Engineer: What is the starting design, and how does it sit on the target, KWG Leptospira from Candidatus Accumulibacter?

Target sequence: MSFFREGMARVWSDGKFGFIDRSGRQVITARFDSAEDFSDGLALVREGEKRKFIDKTGKTVLEASWERVSAFGDGLAAAKDGKLWGYVDKSGKWLIAPRYSYARPFWNGLAAVTDGGRSLWIDRRGTIVWQAQP

Starting binder sequence: QKFKEFLEDFREMFKDFEKIMEKKFIFAFKEFKKSGNPEGKKKFEKMFQIYMKIMEGFEELEEFLEEEEDEEDEEEQ

Here is the predicted structure of the unmutated complex.
């Protein structure tokens, strides 16, 4: 089931993803092979073999060259470089260098990560605010 | 091909679930940090660890399937 996120919903048309607004108008024509919902003003899409973040007008803001990358939350996205995850800002700059074995998107000032098999909550500076004990 | 289609359908269903669960865990964490209830905090911590293992498992599965698709071009000569 498709939900509206930040006033946009994904639509599948002729084998491609596009986006509609709440009035049902197609704001971004169907041209993507895969698409994530808008989060923090950007959506991760794939066009051919290229993954990228687009804004709500369909304009590319950032090419996603990382092996894996999450949606943006609180200005950051989790991105995997090699075997480790870190966090990049909307210009693609590492704000938290790759260091976690797994990382979730930020929401409301916190993100869940795994470091050395331990689950942690971190803030936007990478400071541990809670660590699960064995 | 049919297995890949199954996983893509499953992934679409799961996208909204994980967003909801992520927000609920962050909200619950902030409430438990504020309350100072040690037993509730311990149970929440366990549930959170299980959730993280589930999410890690899905990430690993996706990576494995992408690698299997990309490895079709093995040299046999």
């Amino acid at each position: 089931m498709s939900f509206f996120r930040e006033g946009m919903a994904r639509v599948w048309s002729d084998g491609k993803f596009g986006f509609i607004d709440r009035s049902g108008r197609q704001v971004i024509t169907a041209r993507f092979d895969s698409a994530e919902d808008f989060s923090d003003g950007l959506a991760l899409v794939r066009e051919g073999e290229k993954r990228k973040f687009i804004d709500k007008t369909g304009k590319t803001v950032l090419e996603a060259s990382w092996e894996r990358v999450s949606a943006f939350g609180d200005g950051l996205a989790a991105a995997k470089d090699g075997k480790l995850w870190g966090y990049v800002d909307k210009s693609g700059k590492w704000l938290i260098a790759p260091r976690y074995s797994y990382a979730r998107p930020f929401w409301n000032g916190l993100a869940a990560v795994t470091d050395g098999g331990r689950s942690l909550w971190i803030d936007r500076r990478g400071t541990i605010v809670w660590q699960a004990q064995p | 091909q049919k297995f890949k289609e199954f996983l893509e359908d499953f992934r679409e269903m799961f996208k909204d679930f994980e967003k909801i669960m992520e927000k609920k865990f962050i909200f619950a964490f902030k409430e438990f940090k504020k309350s100072g209830n040690p037993e509730g905090k311990k149970k929440f911590e366990k549930m959170f660890q299980i959730y993280m293992k589930i999410m890690e498992g899905f990430e690993e599965l996706e990576e494995f399937l992408e690698e299997e698709e990309d490895e079709e071009d093995e040299e046999e000569q």

Analyst: It is a 77-residue minibinder with two helices. Its Ile26, Phe29, Phe48 and Met52 cover a hydrophobic patch that includes the target's Leu110, Ala112, Trp121 and Trp130, while its glutamates pair with target Arg10, Arg68 and Arg104. All structures and binding outcomes here come from computation rather than experiment.

Engineer: What happens in the first round, with I26L/K30E/F48D?

Analyst: The calculation strongly disfavors it and yields no reliable pose. Binder Ile26 and Lys30 originally touch target Leu110, and Phe48 lies against target Ala112, Ser119 and Trp121. Burying an aspartate there is probably costly, though the mutations cannot be judged separately.

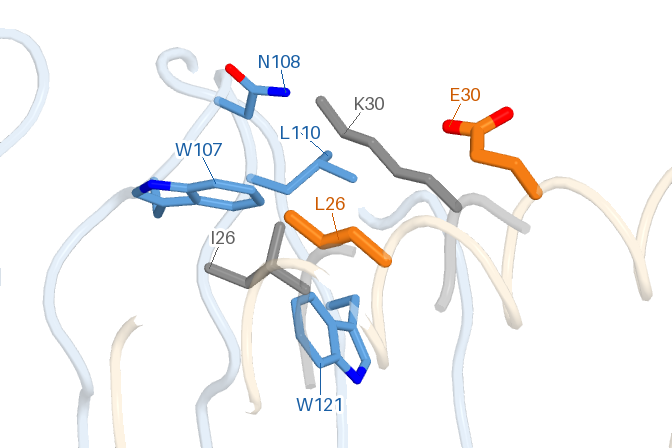
I26L and K30E near target Trp107, Asn108, Leu110 and Trp121, with old side chains gray, new ones orange and target residues blue. These views use one predicted model apiece and draw its polar contacts as dashes; some don't hold up in repeat predictions, and the text doesn't count them.

Engineer: And E22K?

Analyst: It is predicted to weaken binding. Binder Glu22 forms a salt bridge with target Arg104, so a lysine probably trades attraction for repulsion, although its placement is uncertain.

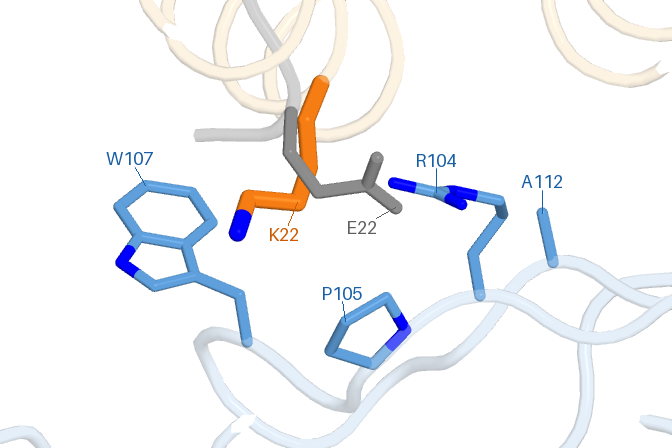
E22K beside target Arg104, Pro105, Trp107 and Ala112.

Engineer: How does I26Y/D70R fare?

Analyst: It scores above the start and becomes the current lead. Like the isoleucine, binder Tyr26 rests on target Trp107, but it adds a hydrogen bond to Asn108, and binder Phe27 also reaches Trp107. Position 70 has no lasting contact either way, so the tyrosine is the likelier contributor.

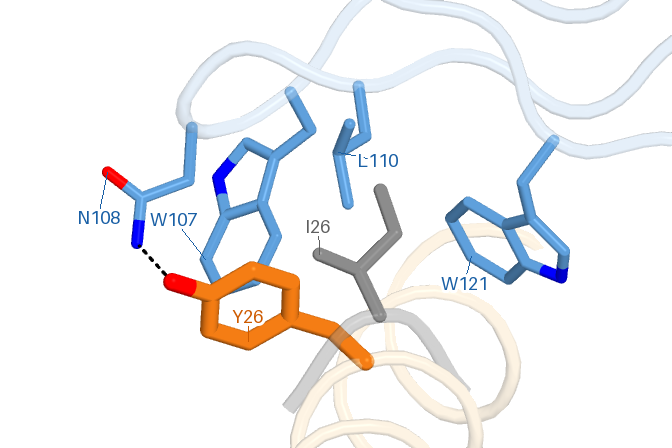
I26Y with target Trp107, Asn108, Leu110 and Trp121.

Engineer: What about E12V?

Analyst: Predicted binding is essentially unchanged, so the current lead stays. The binder loses a salt bridge to target Arg10, and the valine only grazes Ser2 and Arg10. That charge pair appears dispensable.

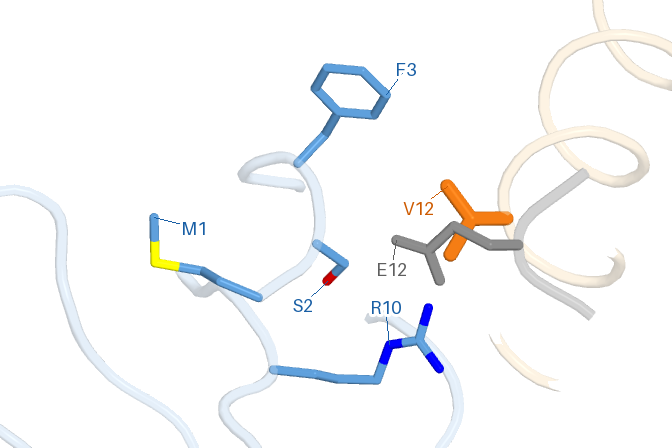
E12V near target Met1, Ser2, Phe3 and Arg10.

Engineer: What does E8H do?

Analyst: The calculation favors it, and it is carried forward. In the current lead, binder Glu8 pairs with target Arg10 and touches Phe17. Histidine gives up the salt bridge and lies against both Trp12 and Phe17, suggesting that this aromatic corner suits a ring better than a carboxylate.

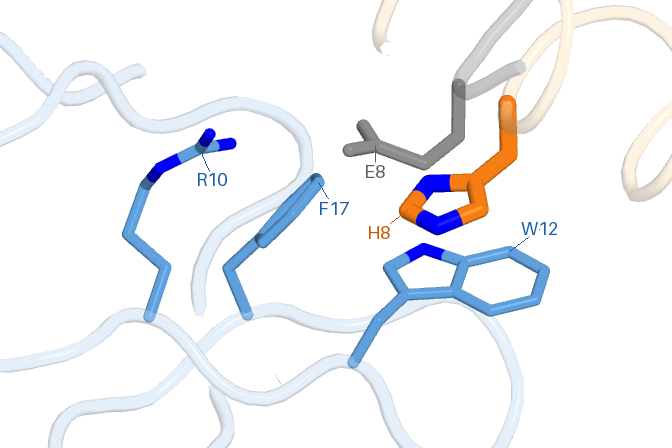
E8H among target Arg10, Trp12 and Phe17.

Engineer: Next is E18R/E45R/M55F.

Analyst: That scores below the current lead. Binder Arg18 puts a positive charge beside target Arg104, where glutamate made a salt bridge. Binder Arg45 still touches target Trp130 but loses a hydrogen bond to the Gln133 backbone, and Phe55 keeps the methionine's contacts. Repulsion is a plausible cause, but no mutation is isolated.

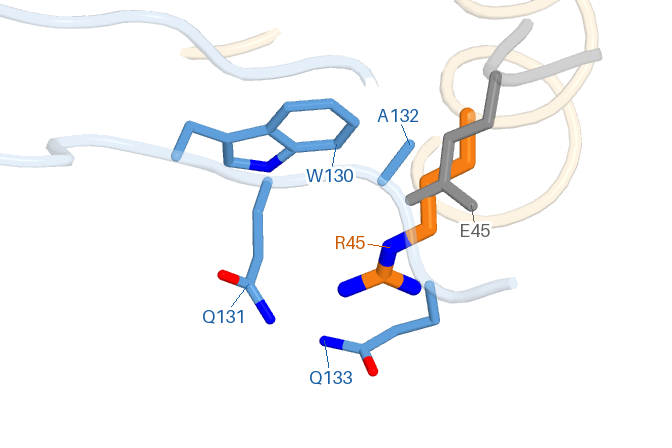
E45R alongside target Trp130, Gln131, Ala132 and Gln133.

Engineer: Does E59D matter?

Analyst: It scores about level and is not kept. The binder's shorter acid still pairs with target Arg68 and touches Trp85 and Tyr102, so either length seems to serve.

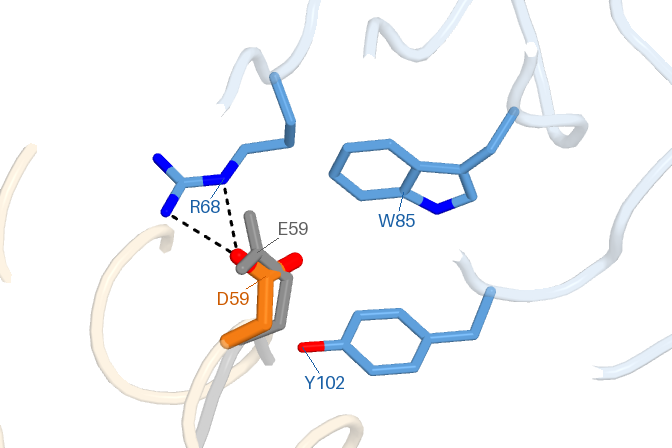
E59D with target Arg68, Trp85 and Tyr102.

Engineer: How about E12Y/E22D/D73E?

Analyst: The calculation shows no real preference, leaving the current lead in place. Binder Tyr12 leans on target Arg10 instead of forming a salt bridge, and Asp22 keeps the pairing with Arg104. Binder Glu73 gains a salt bridge to target Arg46 but also approaches Asp33, so those effects may cancel.

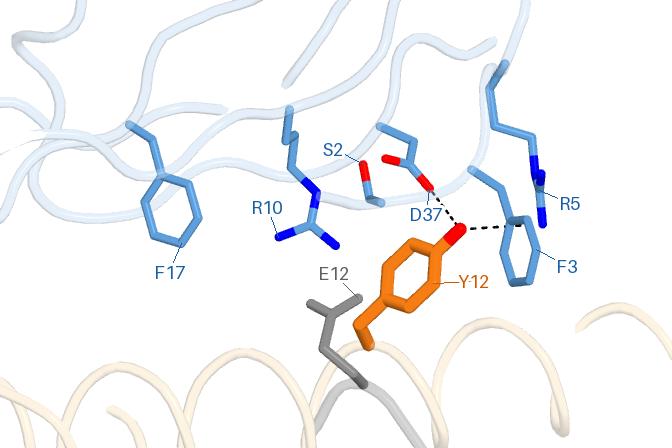
E12Y near target Ser2, Phe3, Arg5, Arg10, Phe17 and Asp37.

Engineer: And M55D/E56Y/E69Q?

Analyst: Predicted binding is sharply reduced. Binder Asp55 gains a salt bridge to target Arg104, Tyr56 touches Tyr102 as the glutamate did, and Gln69 loses a salt bridge to Arg46. The contacts hardly explain so large a drop. One possibility is that stripping water from an aspartate in methionine's place costs more than its pairing repays.

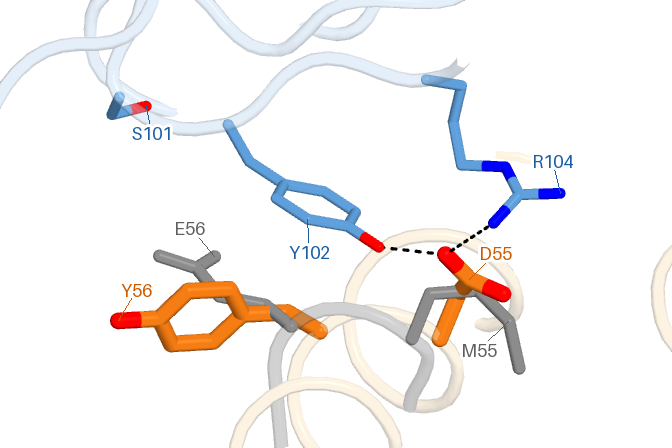
M55D and E56Y beside target Ser101, Tyr102 and Arg104.

Engineer: What comes of K15R?

Analyst: Predicted binding holds steady, and the lysine stays. Either binder side chain pairs with target Glu36 while sitting near the positive Arg10. Arginine drops a hydrogen bond to the target's Ala35 backbone, at no evident cost.

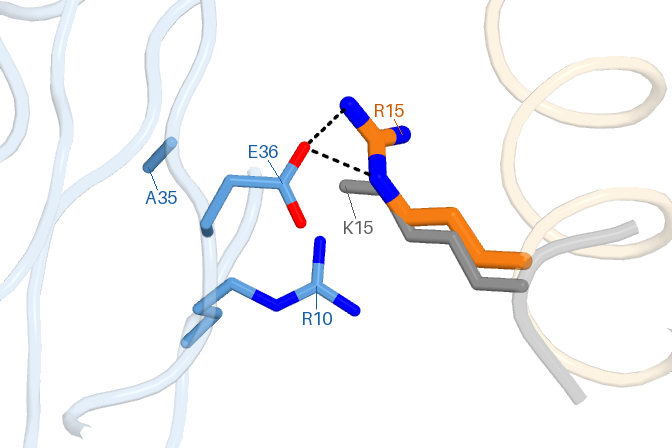
K15R with target Arg10, Ala35 and Glu36.

Engineer: What about E18M?

Analyst: It roughly ties with the current lead and is set aside. Binder Met18 only brushes target Arg104, losing the salt bridge, but binder Glu59 picks up that arginine and may compensate. Position 18 apparently need not be acidic.

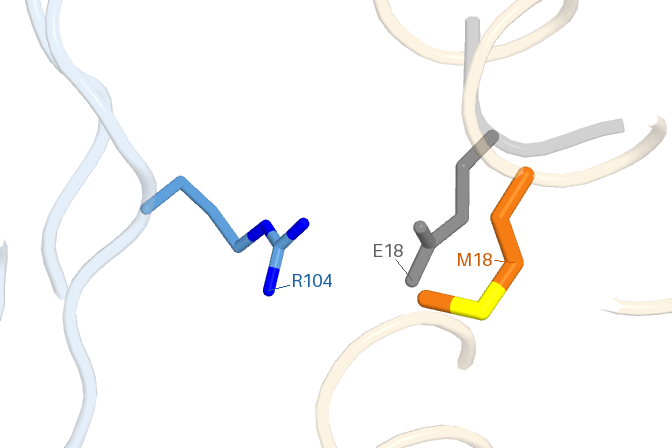
E18M next to target Arg104.

Engineer: How does F32M/K41E/E59D do?

Analyst: It is predicted to strengthen binding and becomes the current lead. Binder Met32 settles against target Trp130 and Glu41 hydrogen bonds to it, where neither predecessor has a steady contact in the previous lead. Binder Asp59 keeps the salt bridge to target Arg68. Since E59D alone is neutral, the gain probably comes from one or both contacts at Trp130.

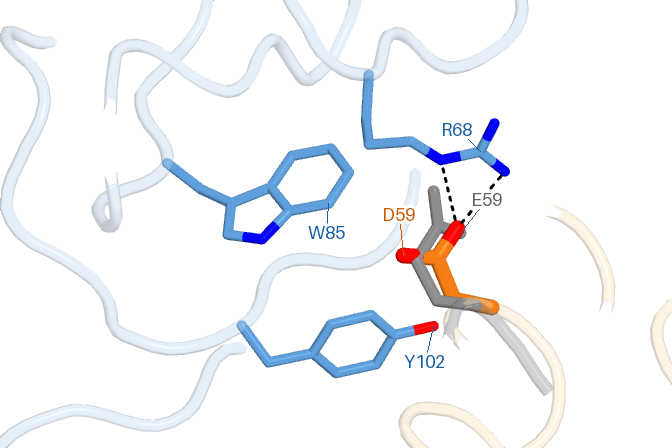
E59D near target Arg68, Trp85 and Tyr102.

Engineer: Then E22L/F44Q/D59E?

Analyst: This set is disfavored by the calculation. Binder Leu22 swaps the salt bridge with target Arg104 for packing on Arg104 and Trp121, and Gln44 loses the phenylalanine's contact with Trp130. Binder Glu59 pairs with both Arg68 and Arg104 of the target. Both acids score alike at 59 earlier, which points toward the other mutations.

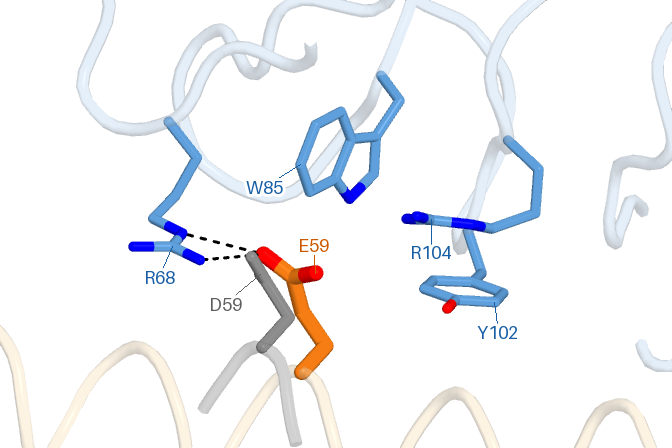
D59E with target Arg68, Trp85, Tyr102 and Arg104.

Engineer: What happens with M32F/M55T/E66V?

Analyst: Predicted binding is reduced. Binder Phe32 lets go of target Trp130, Thr55 keeps its backbone hydrogen bond to Tyr102 but no longer packs against it, and Val66 touches Arg46 while giving up salt bridges to Arg51 and Arg68. Any of these losses could contribute.

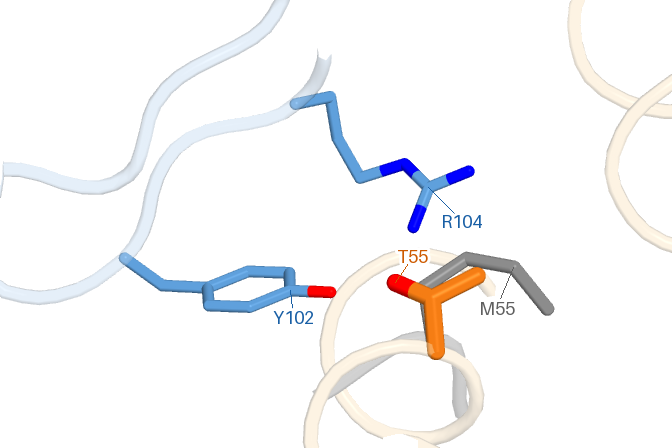
M55T beside target Tyr102 and Arg104.

Engineer: And E62A?

Analyst: It scores below the current lead. Both binder side chains merely skim target Arg68, so direct contacts do not explain it. The salt bridge from binder Glu66 to target Arg51 disappears, but that also happens in a neutral round. Longer-range attraction to Arg68 might be involved.

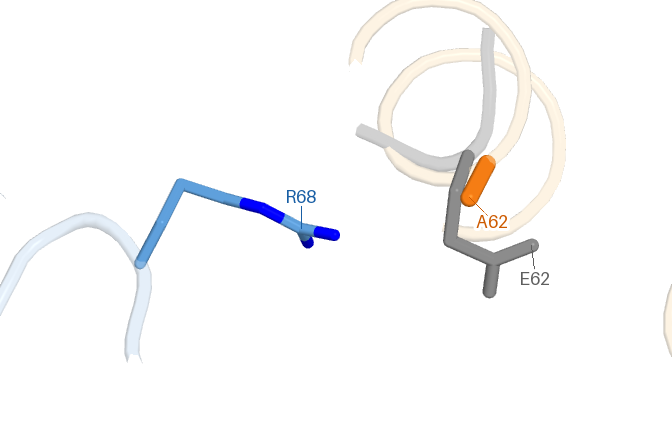
E62A near target Arg68.

Engineer: What does E12Y/D16Q/E22D give?

Analyst: Predicted binding is improved, and all three are kept. Binder Tyr12 trades the salt bridge with target Arg10 for packing on Ser2, Phe3, Arg10 and Asp37, with hydrogen bonds to Asp37 and the Phe3 backbone. Binder Gln16, replacing an aspartate with no steady partner in the current lead, touches target Phe3 and hydrogen bonds to Arg5 and Asp37. Binder Asp22 retains Arg104.

E12Y/E22D is neutral earlier alongside D73E, so glutamine may help the tyrosine settle, perhaps by removing a negative charge near target Asp37. The backgrounds differ, however, so D16Q is not isolated.

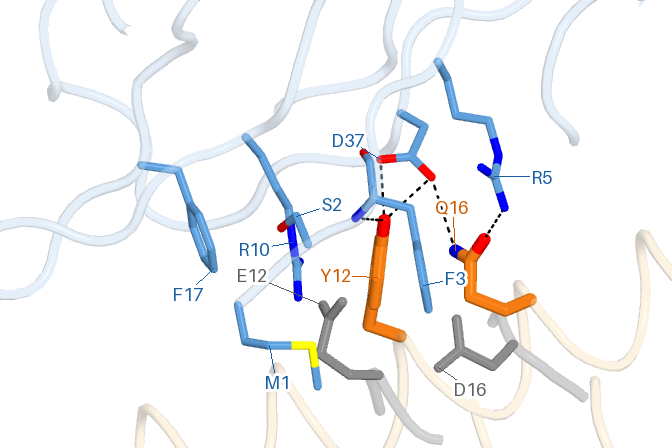
E12Y and D16Q with target Met1, Ser2, Phe3, Arg5, Arg10, Phe17 and Asp37.

Engineer: Which design is best overall?

Analyst: That last one, carrying E8H/E12Y/D16Q/E22D/I26Y/F32M/K41E/E59D/D70R. It scores far above the start, and its interface is predicted with confidence.

Final binder sequence: QKFKEFLHDFRYMFKQFEKIMDKKFYFAFKEMKKSGNPEGEKKFEKMFQIYMKIMEGFDELEEFLEEEEREEDEEEQ

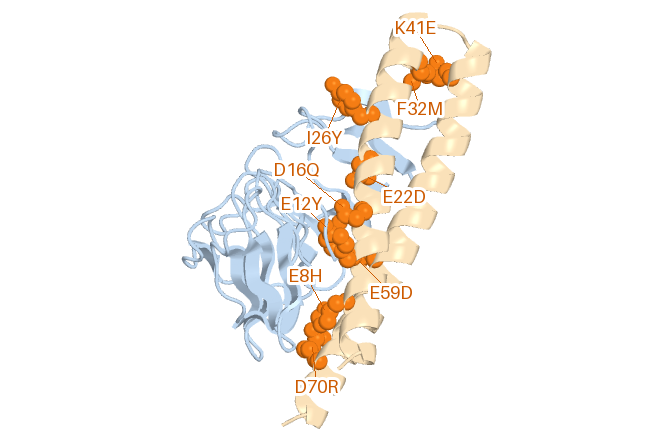
The whole final complex, with the target pale blue, the binder pale orange and side chains that differ from the start as orange spheres.

Engineer: So what does this target want from a binder?

Analyst: The predictions favor a hydrophobic center, with binder Phe29, Phe44, Phe48 and Met52 covering the target surface around Leu110, Ala112, Trp121 and Trp130, and Met55 against Tyr102. Only Phe44, Phe48 and Met55 are varied among these, always alongside other mutations.

Around that center, they favor rings and hydrogen bonding. The clearest case is binder His8 against target Trp12 and Phe17. Support from combined mutations extends to binder Tyr26 at target Trp107 and Asn108, Met32 and Glu41 at Trp130, and Tyr12 with Gln16 at Phe3 and Asp37.

They also favor acids at binder 22 and 59, facing target Arg104 and Arg68, with either length tolerated, and keeping binder Glu62. What they suggest avoiding is positive charge beside target Arg104, polar replacements in the hydrophobic center, and the assumption that an extra salt bridge means stronger predicted binding.